# Designing a minibinder against a bacterial cupin

The target was a cupin domain-containing protein from Paenibacillus taichungensis, possibly just one domain of it. The binding site spanned beta strands and a neighboring helical surface, offering hydrophobic side chains alongside polar and charged ones.

Target sequence: MKLFVNSVKYVDFHWHKEVEIVYVLQGSIIMYLDQKQYTLHEDDVIVVNSMSVHKIERTNQDNVLLTLQFGPELLNTNAFIFCNSALNNDGDKLRLTSIKQNLAQMVWEINKKTKGYRSYTIGRLQTL

Starting minibinder, 68 residues: NKPEKFLEALKKAFKLLKSGKGDVSYDKDKGRLSFYVPVKLDDGSVYVVTFWKNDDGQFDFTFKDKSQ

Predicted structure:
């Protein structure tokens, strides 16, 4: 399980076994995933499924990304996009808040490696 | 404890790191530079976020609570 912060200029099309969660801490990126293009802004989240082909580019803004990578054996999940440009109502805004809270708690639990953190992380991923 | 405060701390600390703030030390045991960035959150709590570059050039991090 890998948890890190980075800024991206360009990452060409690639794939890997790890499931990847990207949270935009600051700025924006363009992600090409499974033949679709997504512009992700601050507080947006994307899940890249195992073996999904993806590319990441910066926009005209610098970015700060929080990235979590983990083995697909921990769970099977469908990719999901949670971005402000897709939010249409107050219910969507509450869902975004809940996703951010769960992600923040996963970050803490993984960073501290508390007993059973892998099981807690899996459980939280299933509530996203 | 609100879990979103860890994202706030991380965001604030990385902004300061990019602006050249924070204390730097060499960790002989790990063979790397570590960057220590204290941040005060909106609720008044204080964390020190420690950053270092991994082999891929990304920033790994950890939190230290300074609540006393």
């Amino acid at each position: 399980m890998k948890l890190f912060v980075n800024s991206v200029k360009y990452v060409d099309f690639h794939w890997h076994k790890e499931v990847e969660i990207v949270y935009v801490l600051q700025g924006s990126i363009i992600m090409y995933l499974d033949q679709k293009q997504y512009t992700l802004h601050e507080d947006d989240v994307i899940v890249v499924n195992s073996m999904s082909v993806h590319k990441i580019e910066r926009t005209n803004q610098d970015n700060v990304l929080l990235t979590l990578q983990f083995g697909p054996e921990l769970l099977n999940t469908n990719a999901f996009i949670f971005c402000n440009s897709a939010l249409n109502n107050d219910g969507d805004k509450l869902r975004l808040t809940s996703i951010k809270q769960n992600l923040a708690q996963m970050v803490w639990e993984i960073n501290k490696k508390t007993k059973g953190y892998r099981s807690y992380t899996i459980g939280r991923l299933q509530t996203l | 404890n609100k879990p979103e405060k860890f994202l706030e701390a991380l965001k604030k600390a990385f902004k300061l790191l990019k602006s050249g703030k924070g204390d730097v030390s060499y960790d002989k045991d790990k063979g790397r530079l570590s960057f220590y960035v204290p941040v005060k959150l909106d609720d008044g709590s204080v964390y020190v976020v420690t950053f270092w570059k991994n082999d891929d050039g990304q920033f790994d991090f950890t939190f230290k609570d300074k609540s006393q």

All structures and binding effects described here were computed, and none were measured.

In the starting model, the binder's first helix lay across target Val5, Leu25, Ala104 and Trp108, while its fourth strand formed a backbone hydrogen bond with target Val5. A script chose mutations and applied them to the baseline, the best design so far. Below, residues belong to the binder unless marked as the target's.

## Design 1: p.Phe14Tyr and p.Tyr47Phe

Phe14, in the first helix, rested against target Val5 and Val64, while Tyr47, in the third strand, grazed target Trp108. With both mutated, predicted binding was essentially unchanged, and the starting design remained the baseline.

Tyr14 kept the old contacts, added target Asn6 and hydrogen-bonded to the backbone of target Ser7. Phe47 had no stable contact, and Phe63 lost a backbone hydrogen bond, so gains and losses may have cancelled.

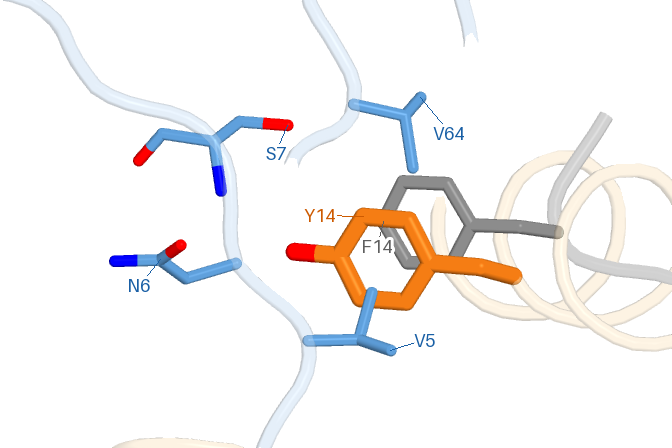
The p.Phe14Tyr mutation beside target Val5, Asn6, Ser7 and Val64, with the old side chain gray, the new one orange and target residues blue. The close-ups each come from a single predicted structure, whose polar contacts are dashed; the text follows the consensus of the predictions, so the two can differ.

## Design 2: p.Pro3Gln, p.Glu4Lys and p.Gln58Leu

Early in the helix, Pro3 sat against target Ala104 and Gln105, and Glu4 brushed target Gln101 and Ala104. Gln58, in the fourth strand, touched target Phe4. This design was predicted to bind worse and was dropped.

It could not be placed reliably on the target, leaving its contacts unknown. Proline and glutamate both suit the beginning of a helix, so replacing them may have unsettled it.

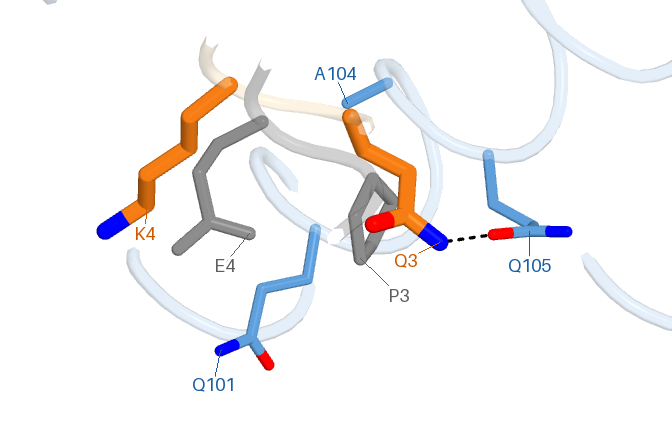
The p.Pro3Gln and p.Glu4Lys mutations near target Gln101, Ala104 and Gln105.

## Design 3: p.Lys18Arg and p.Tyr47His

Lys18, in the helix, made only glancing contact with target Ser7, as Tyr47 did with target Trp108. The modelled interaction got weaker, and neither mutation was kept. No trustworthy binding arrangement emerged, and such marginal original contacts did not explain the loss.

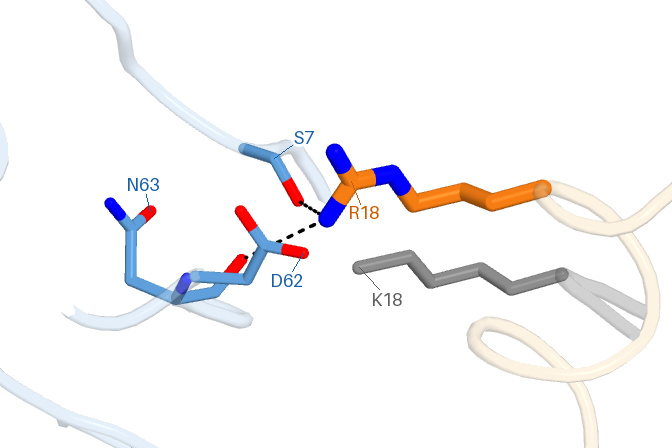
The p.Lys18Arg mutation with target Ser7, Asp62 and Asn63.

## Design 4: p.Glu4Thr and p.Phe6His

Glu4 skimmed target Gln101 and Ala104, and its helix neighbor Phe6 leaned on target Trp108. Predicted binding was reduced, so the baseline stood.

The binder's placement became uncertain. Histidine is more polar than phenylalanine and may have partnered the tryptophan poorly, though losing Glu4 could also have mattered.

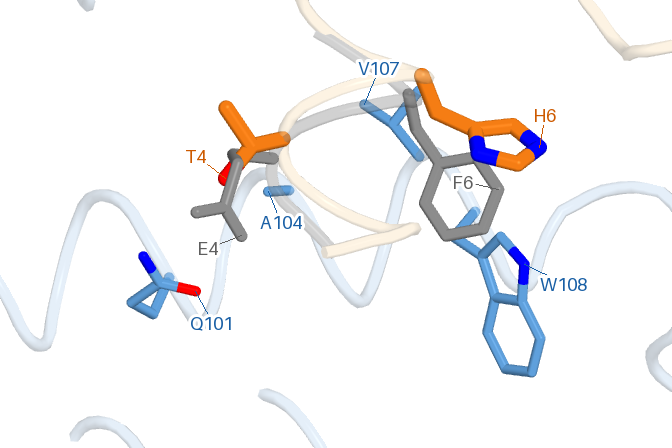
The p.Phe6His and p.Glu4Thr mutations with target Gln101, Ala104, Val107 and Trp108.

## Design 5: p.Phe14Tyr, p.Asn54Leu and p.Asp55Glu

Phe14 lay against target Val5 and Val64, whereas Asn54 and Asp55, in the third strand, had no persistent target contacts. The combination was computed to be favorable and became the baseline.

Tyr14 again reached target Asn6 and the backbone of target Ser7. Leu54 grazed target Lys2 and Phe4, and Glu55, longer than aspartate, formed a salt bridge with that lysine. Since Tyr14 had brought no net gain in design 1, the strand mutations plausibly contributed.

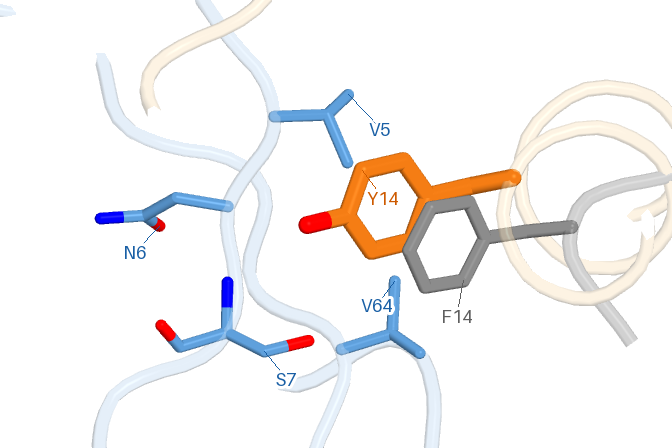
The p.Phe14Tyr mutation among target Val5, Asn6, Ser7 and Val64.

## Design 6: p.Phe6Leu, p.Lys12Glu and p.Leu54Asn

In the helix, Phe6 contacted target Trp108 and Lys12 had no regular target partner. Leu54 lightly touched target Lys2 and Phe4. These mutations were predicted to weaken binding and were discarded.

Leu6 still met the tryptophan, Glu12 stayed unengaged, and Asn54 brushed only target Phe4. The salt bridge to target Lys2 passed from Glu55 to Asp56, and Leu7 lost target Tyr23. Thinner hydrophobic packing was one possible cause.

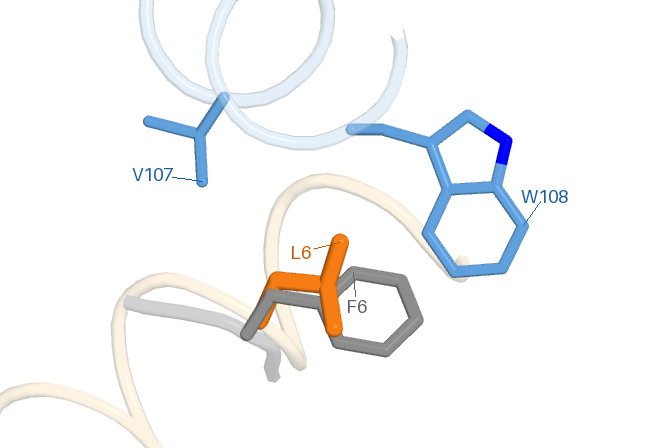
The p.Phe6Leu mutation beside target Val107 and Trp108.

## Design 7: p.Leu10Phe, p.Phe59Arg and p.Lys64Glu

Leu10, in the helix, nestled against target Val5 and Leu25. In the fourth strand, Phe59 shared a backbone hydrogen bond with target Val5, while Lys64 had no lasting contact. Predicted binding was sharply reduced, and the design was rejected.

No dependable model of the complex resulted. A ring at position 10 may have crowded the interface, or arginine at 59 may have disturbed the pairing strand.

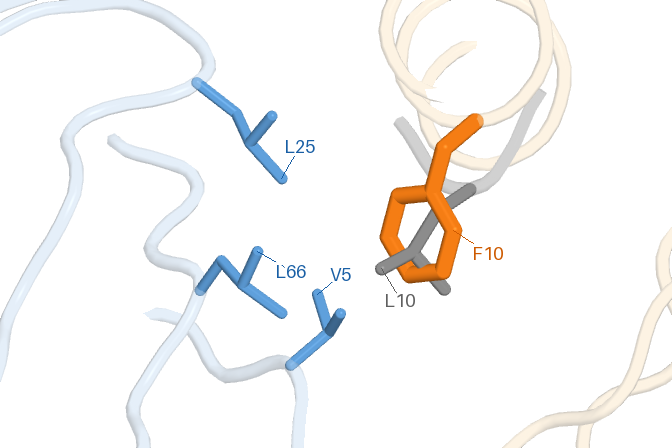
The p.Leu10Phe mutation with target Val5, Leu25 and Leu66.

## Design 8: p.Lys11Gln, p.Glu55Lys and p.Phe61Val

Lys11, in the helix, touched target Leu25 and Gln26 and formed a salt bridge with target Glu42. Glu55 paired with target Lys2. Phe61, in the fourth strand, pressed against target Leu3, Phe4, Val5, Leu66 and Val107. The modelled interaction got much weaker, leaving the baseline in place.

The new contacts could not be established. Valine probably could not fill the space the ring had occupied, and the charge changes removed both salt bridges' binder partners.

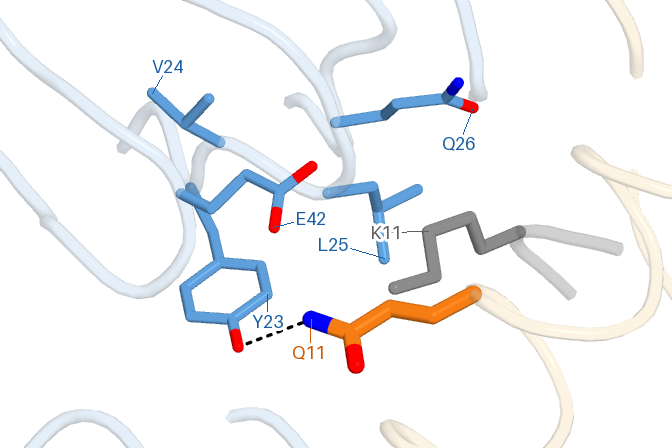
The p.Lys11Gln mutation near target Tyr23, Val24, Leu25, Gln26 and Glu42.

## Design 9: p.Tyr14Ser and p.Leu54Tyr

Tyr14 covered target Val5, Asn6 and Val64 and bonded to the backbone of target Ser7, while Leu54 skimmed target Lys2 and Phe4. The pair was computed to be unfavorable and was not retained.

Ser14 reached only target Val64, and Tyr54 found no stable partner. Lys11 gained a salt bridge to target Asp43, but Lys15 lost its hydrogen bond to target Gln26. Serine's hydroxyl apparently could not substitute for tyrosine's reach and surface.

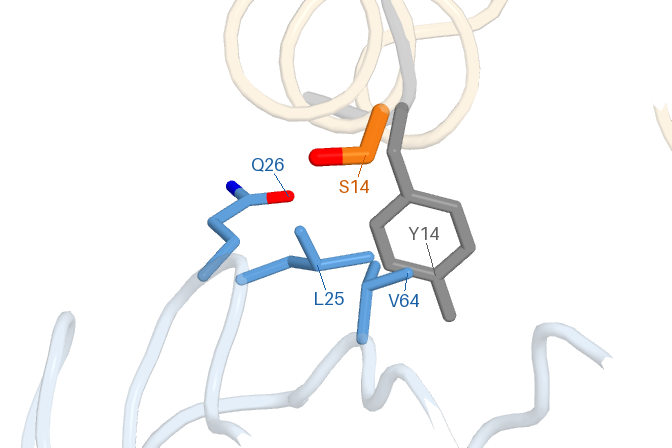
The p.Tyr14Ser mutation with target Leu25, Gln26 and Val64, the old binder overlaid on the new pose.

## Design 10: p.Asp42Lys and p.Asp60Glu

Asp42, in a binder loop, had no consistent target contact, and Asp60, in the fourth strand, just reached target Leu3. Predicted binding improved, and both mutations were carried forward.

Lys42 remained unengaged, Glu60 still only grazed target Leu3, and Glu55 lost its salt bridge. The contacts did not explain the gain.

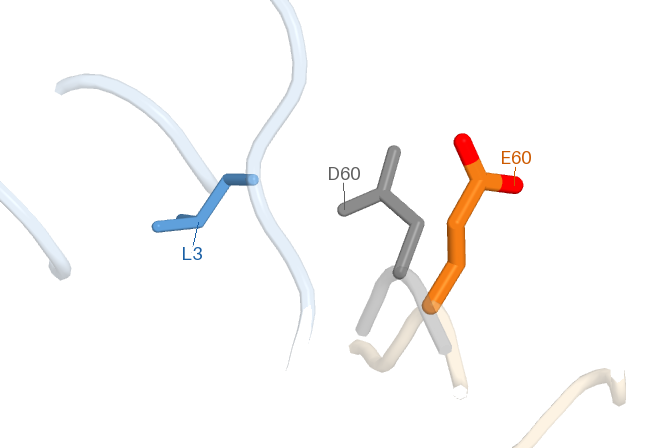
The p.Asp60Glu mutation beside target Leu3.

## Design 11: p.Leu7Ile, p.Gly57Ser and p.Glu60Thr

Leu7, in the helix, spanned target Leu25, Lys100, Ala104 and Val107. In the fourth strand, Gly57 brushed target Val5 and Asn6, and Glu60 brushed target Leu3. The design was predicted to bind worse and was set aside.

Ile7 retained only target Ala104, Ser57 kept glycine's faint contacts, and Thr60 hydrogen-bonded to the backbone of target Leu3. Isoleucine branches closer to the backbone than leucine, and its lost packing may have outweighed the added hydrogen bonding.

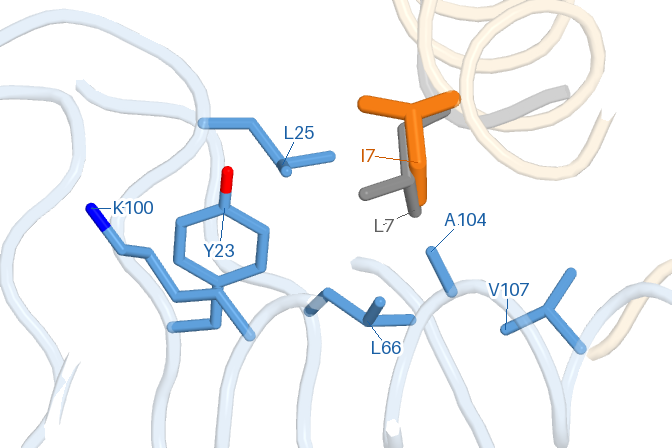
The p.Leu7Ile mutation among target Tyr23, Leu25, Leu66, Lys100, Ala104 and Val107.

## Design 12: p.Lys11Leu and p.Gln58Tyr

Lys11 lay along target Leu25 and Gln26 and paired with target Glu42. Gln58 touched target Phe4 and Asn6 and hydrogen-bonded to target Lys2. Predicted binding stayed about the same, so the baseline was kept.

Leu11 settled against target Gln26 and Val64, and Tyr58 against target Phe4 and Asn6. Nonpolar packing may have compensated for the missing salt bridge and hydrogen bond.

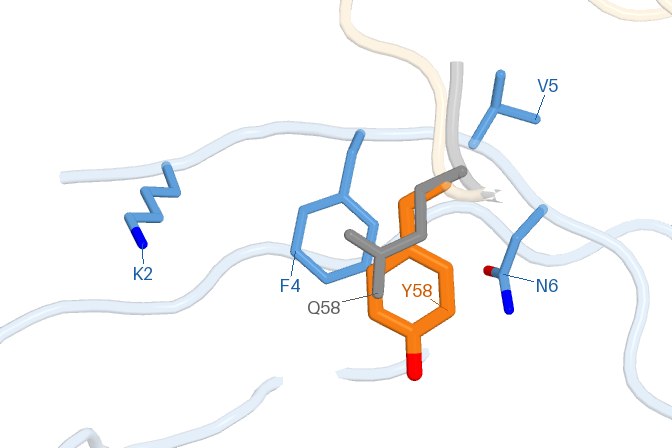
The p.Gln58Tyr mutation with target Lys2, Phe4, Val5 and Asn6.

## Design 13: p.Lys15Leu and p.Leu16Ala

In the helix, Lys15 touched and hydrogen-bonded to target Gln26, while Leu16 had no sustained target contact. The modelled interaction got stronger, making this the baseline.

Leu15 contacted both target Gln26 and Val64, Ala16 stayed off the interface, and Lys11 gained a hydrogen bond to the backbone of target Leu25. Extending hydrophobic coverage over the valine probably helped, although Ala16's effect could not be separated.

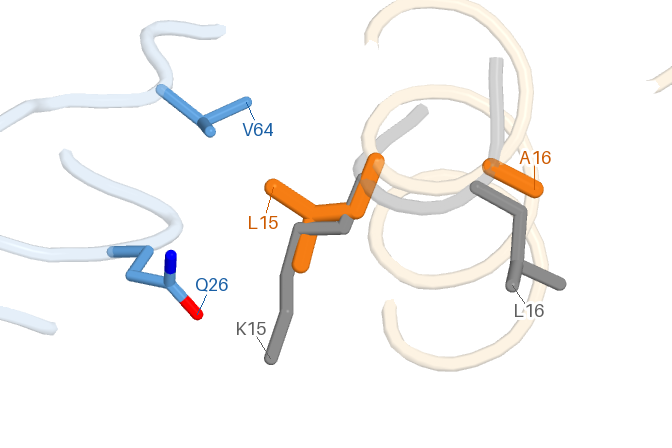
The p.Lys15Leu and p.Leu16Ala mutations with target Gln26 and Val64.

## Design 14: p.Phe6Leu, p.Lys11Arg and p.Lys66Leu

Phe6 rested on target Trp108, and Lys11 engaged target Leu25, Gln26 and Glu42. Lys66, in a binder loop, had no regular contact. The mutations were computed to be roughly neutral and were not adopted.

Leu6 kept the tryptophan contact, Arg11 touched only target Gln26, and the binder's Leu66 remained unengaged. Phe61 gained contact with target Val5. As in design 12, the salt bridge at position 11 appeared dispensable.

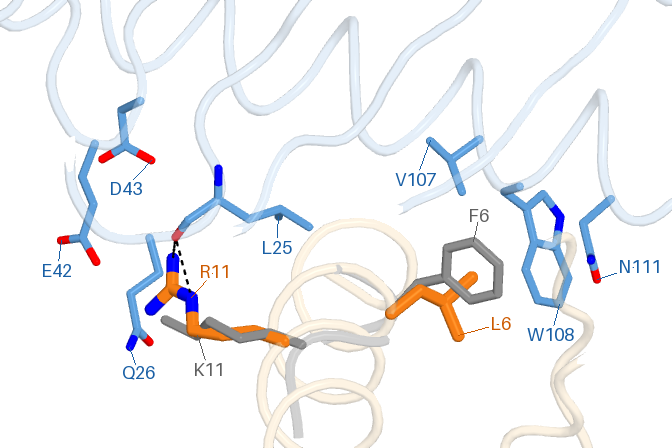
The p.Lys11Arg and p.Phe6Leu mutations with target residues including Leu25, Gln26, Glu42 and Trp108.

## Design 15: p.Leu10Ile, p.Tyr47Phe and p.Lys53Glu

Leu10 touched target Leu25, while Tyr47 and Lys53, in the third strand, made no stable target contacts. The combination was predicted to strengthen binding and became the baseline.

Ile10 only grazed target Val107, and neither Phe47 nor Glu53 engaged the target. Elsewhere, Glu4 gained contact with target Lys100 and Phe63 with target Val107 and Trp108, while Leu7 lost target Leu25. The benefit may have been indirect, through a closer fit to the target's helical surface.

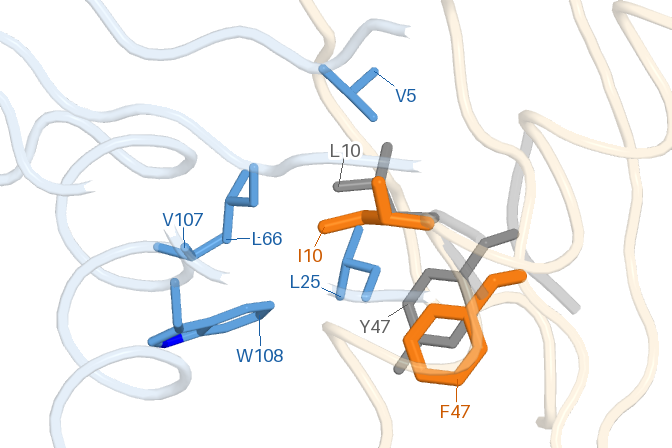
The p.Leu10Ile and p.Tyr47Phe mutations with target Val5, Leu25, Leu66, Val107 and Trp108.

## Design 16: p.Ile10Leu and p.Tyr14Ile

Ile10 brushed target Val107. Tyr14 lay against target Val5, Asn6, Ser7 and Val64, hydrogen-bonding to the serine's backbone and side chain. The design was predicted to bind far worse and was dropped.

Leu10 met target Val5 and Leu25, but Ile14 held only target Val5 and Val64. Leu15 and Phe51 also lost their contacts with these valines. Removing tyrosine's ring and hydroxyl was a likely cause, though the reversion at position 10 may have contributed.

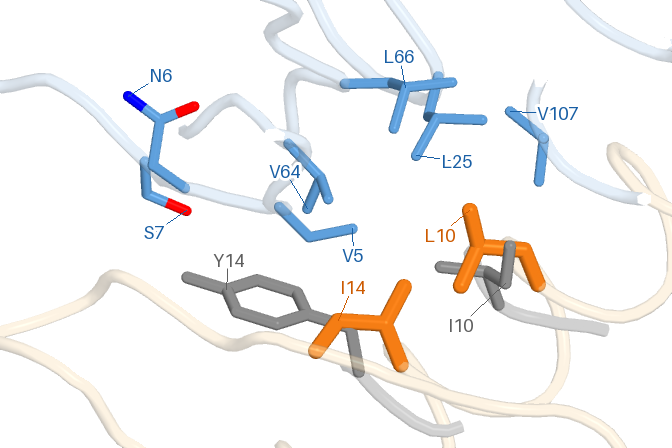
The p.Tyr14Ile and p.Ile10Leu mutations with target residues including Val5, Asn6, Ser7, Leu25 and Val64.

## The final design

Design 15 was the best overall and was predicted to bind far better than the start. It combined the mutations of designs 5, 10, 13 and 15.

Final sequence: NKPEKFLEAIKKAYLALKSGKGDVSYDKDKGRLSFYVPVKLKDGSVFVVTFWELEDGQFEFTFKDKSQ

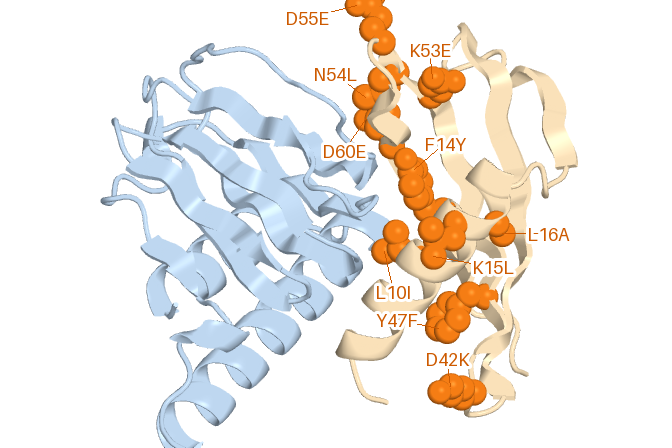
The final complex, with the target pale blue, the binder pale orange and side chains that differ from the start as orange spheres.

## What this target wants from a binder

The predictions favored a hydrophobic helix face working alongside a pairing strand. On the helix, Pro3 and Glu4 met the target's helical surface, Phe6 covered target Trp108, and Leu7 reached target Tyr23, Lys100 and Ala104. Tyrosine at 14 supplied both a ring for target Val5 and Val64 and hydrogen bonds to target Ser7, with leucine at 15 extending the patch.

On the strand, the favored arrangement had Phe59 bonded through its backbone to target Val5, a large aromatic at 61 among target Leu3, Val5, Leu66 and Val107, and Phe63 against target Val107, Trp108 and Asn111. Position 11 looked more forgiving, as leucine and arginine each appeared in neutral combinations, as did leucine at 6 and tyrosine at 58.

The predictions disfavored designs that shrank positions 14 or 61, or that put histidine at 6, isoleucine at 7, phenylalanine at 10 or arginine at 59. Each came with other mutations, so these cautions remain inferences. Overall, preserving broad packing appeared to matter more for predicted binding than keeping any particular salt bridge.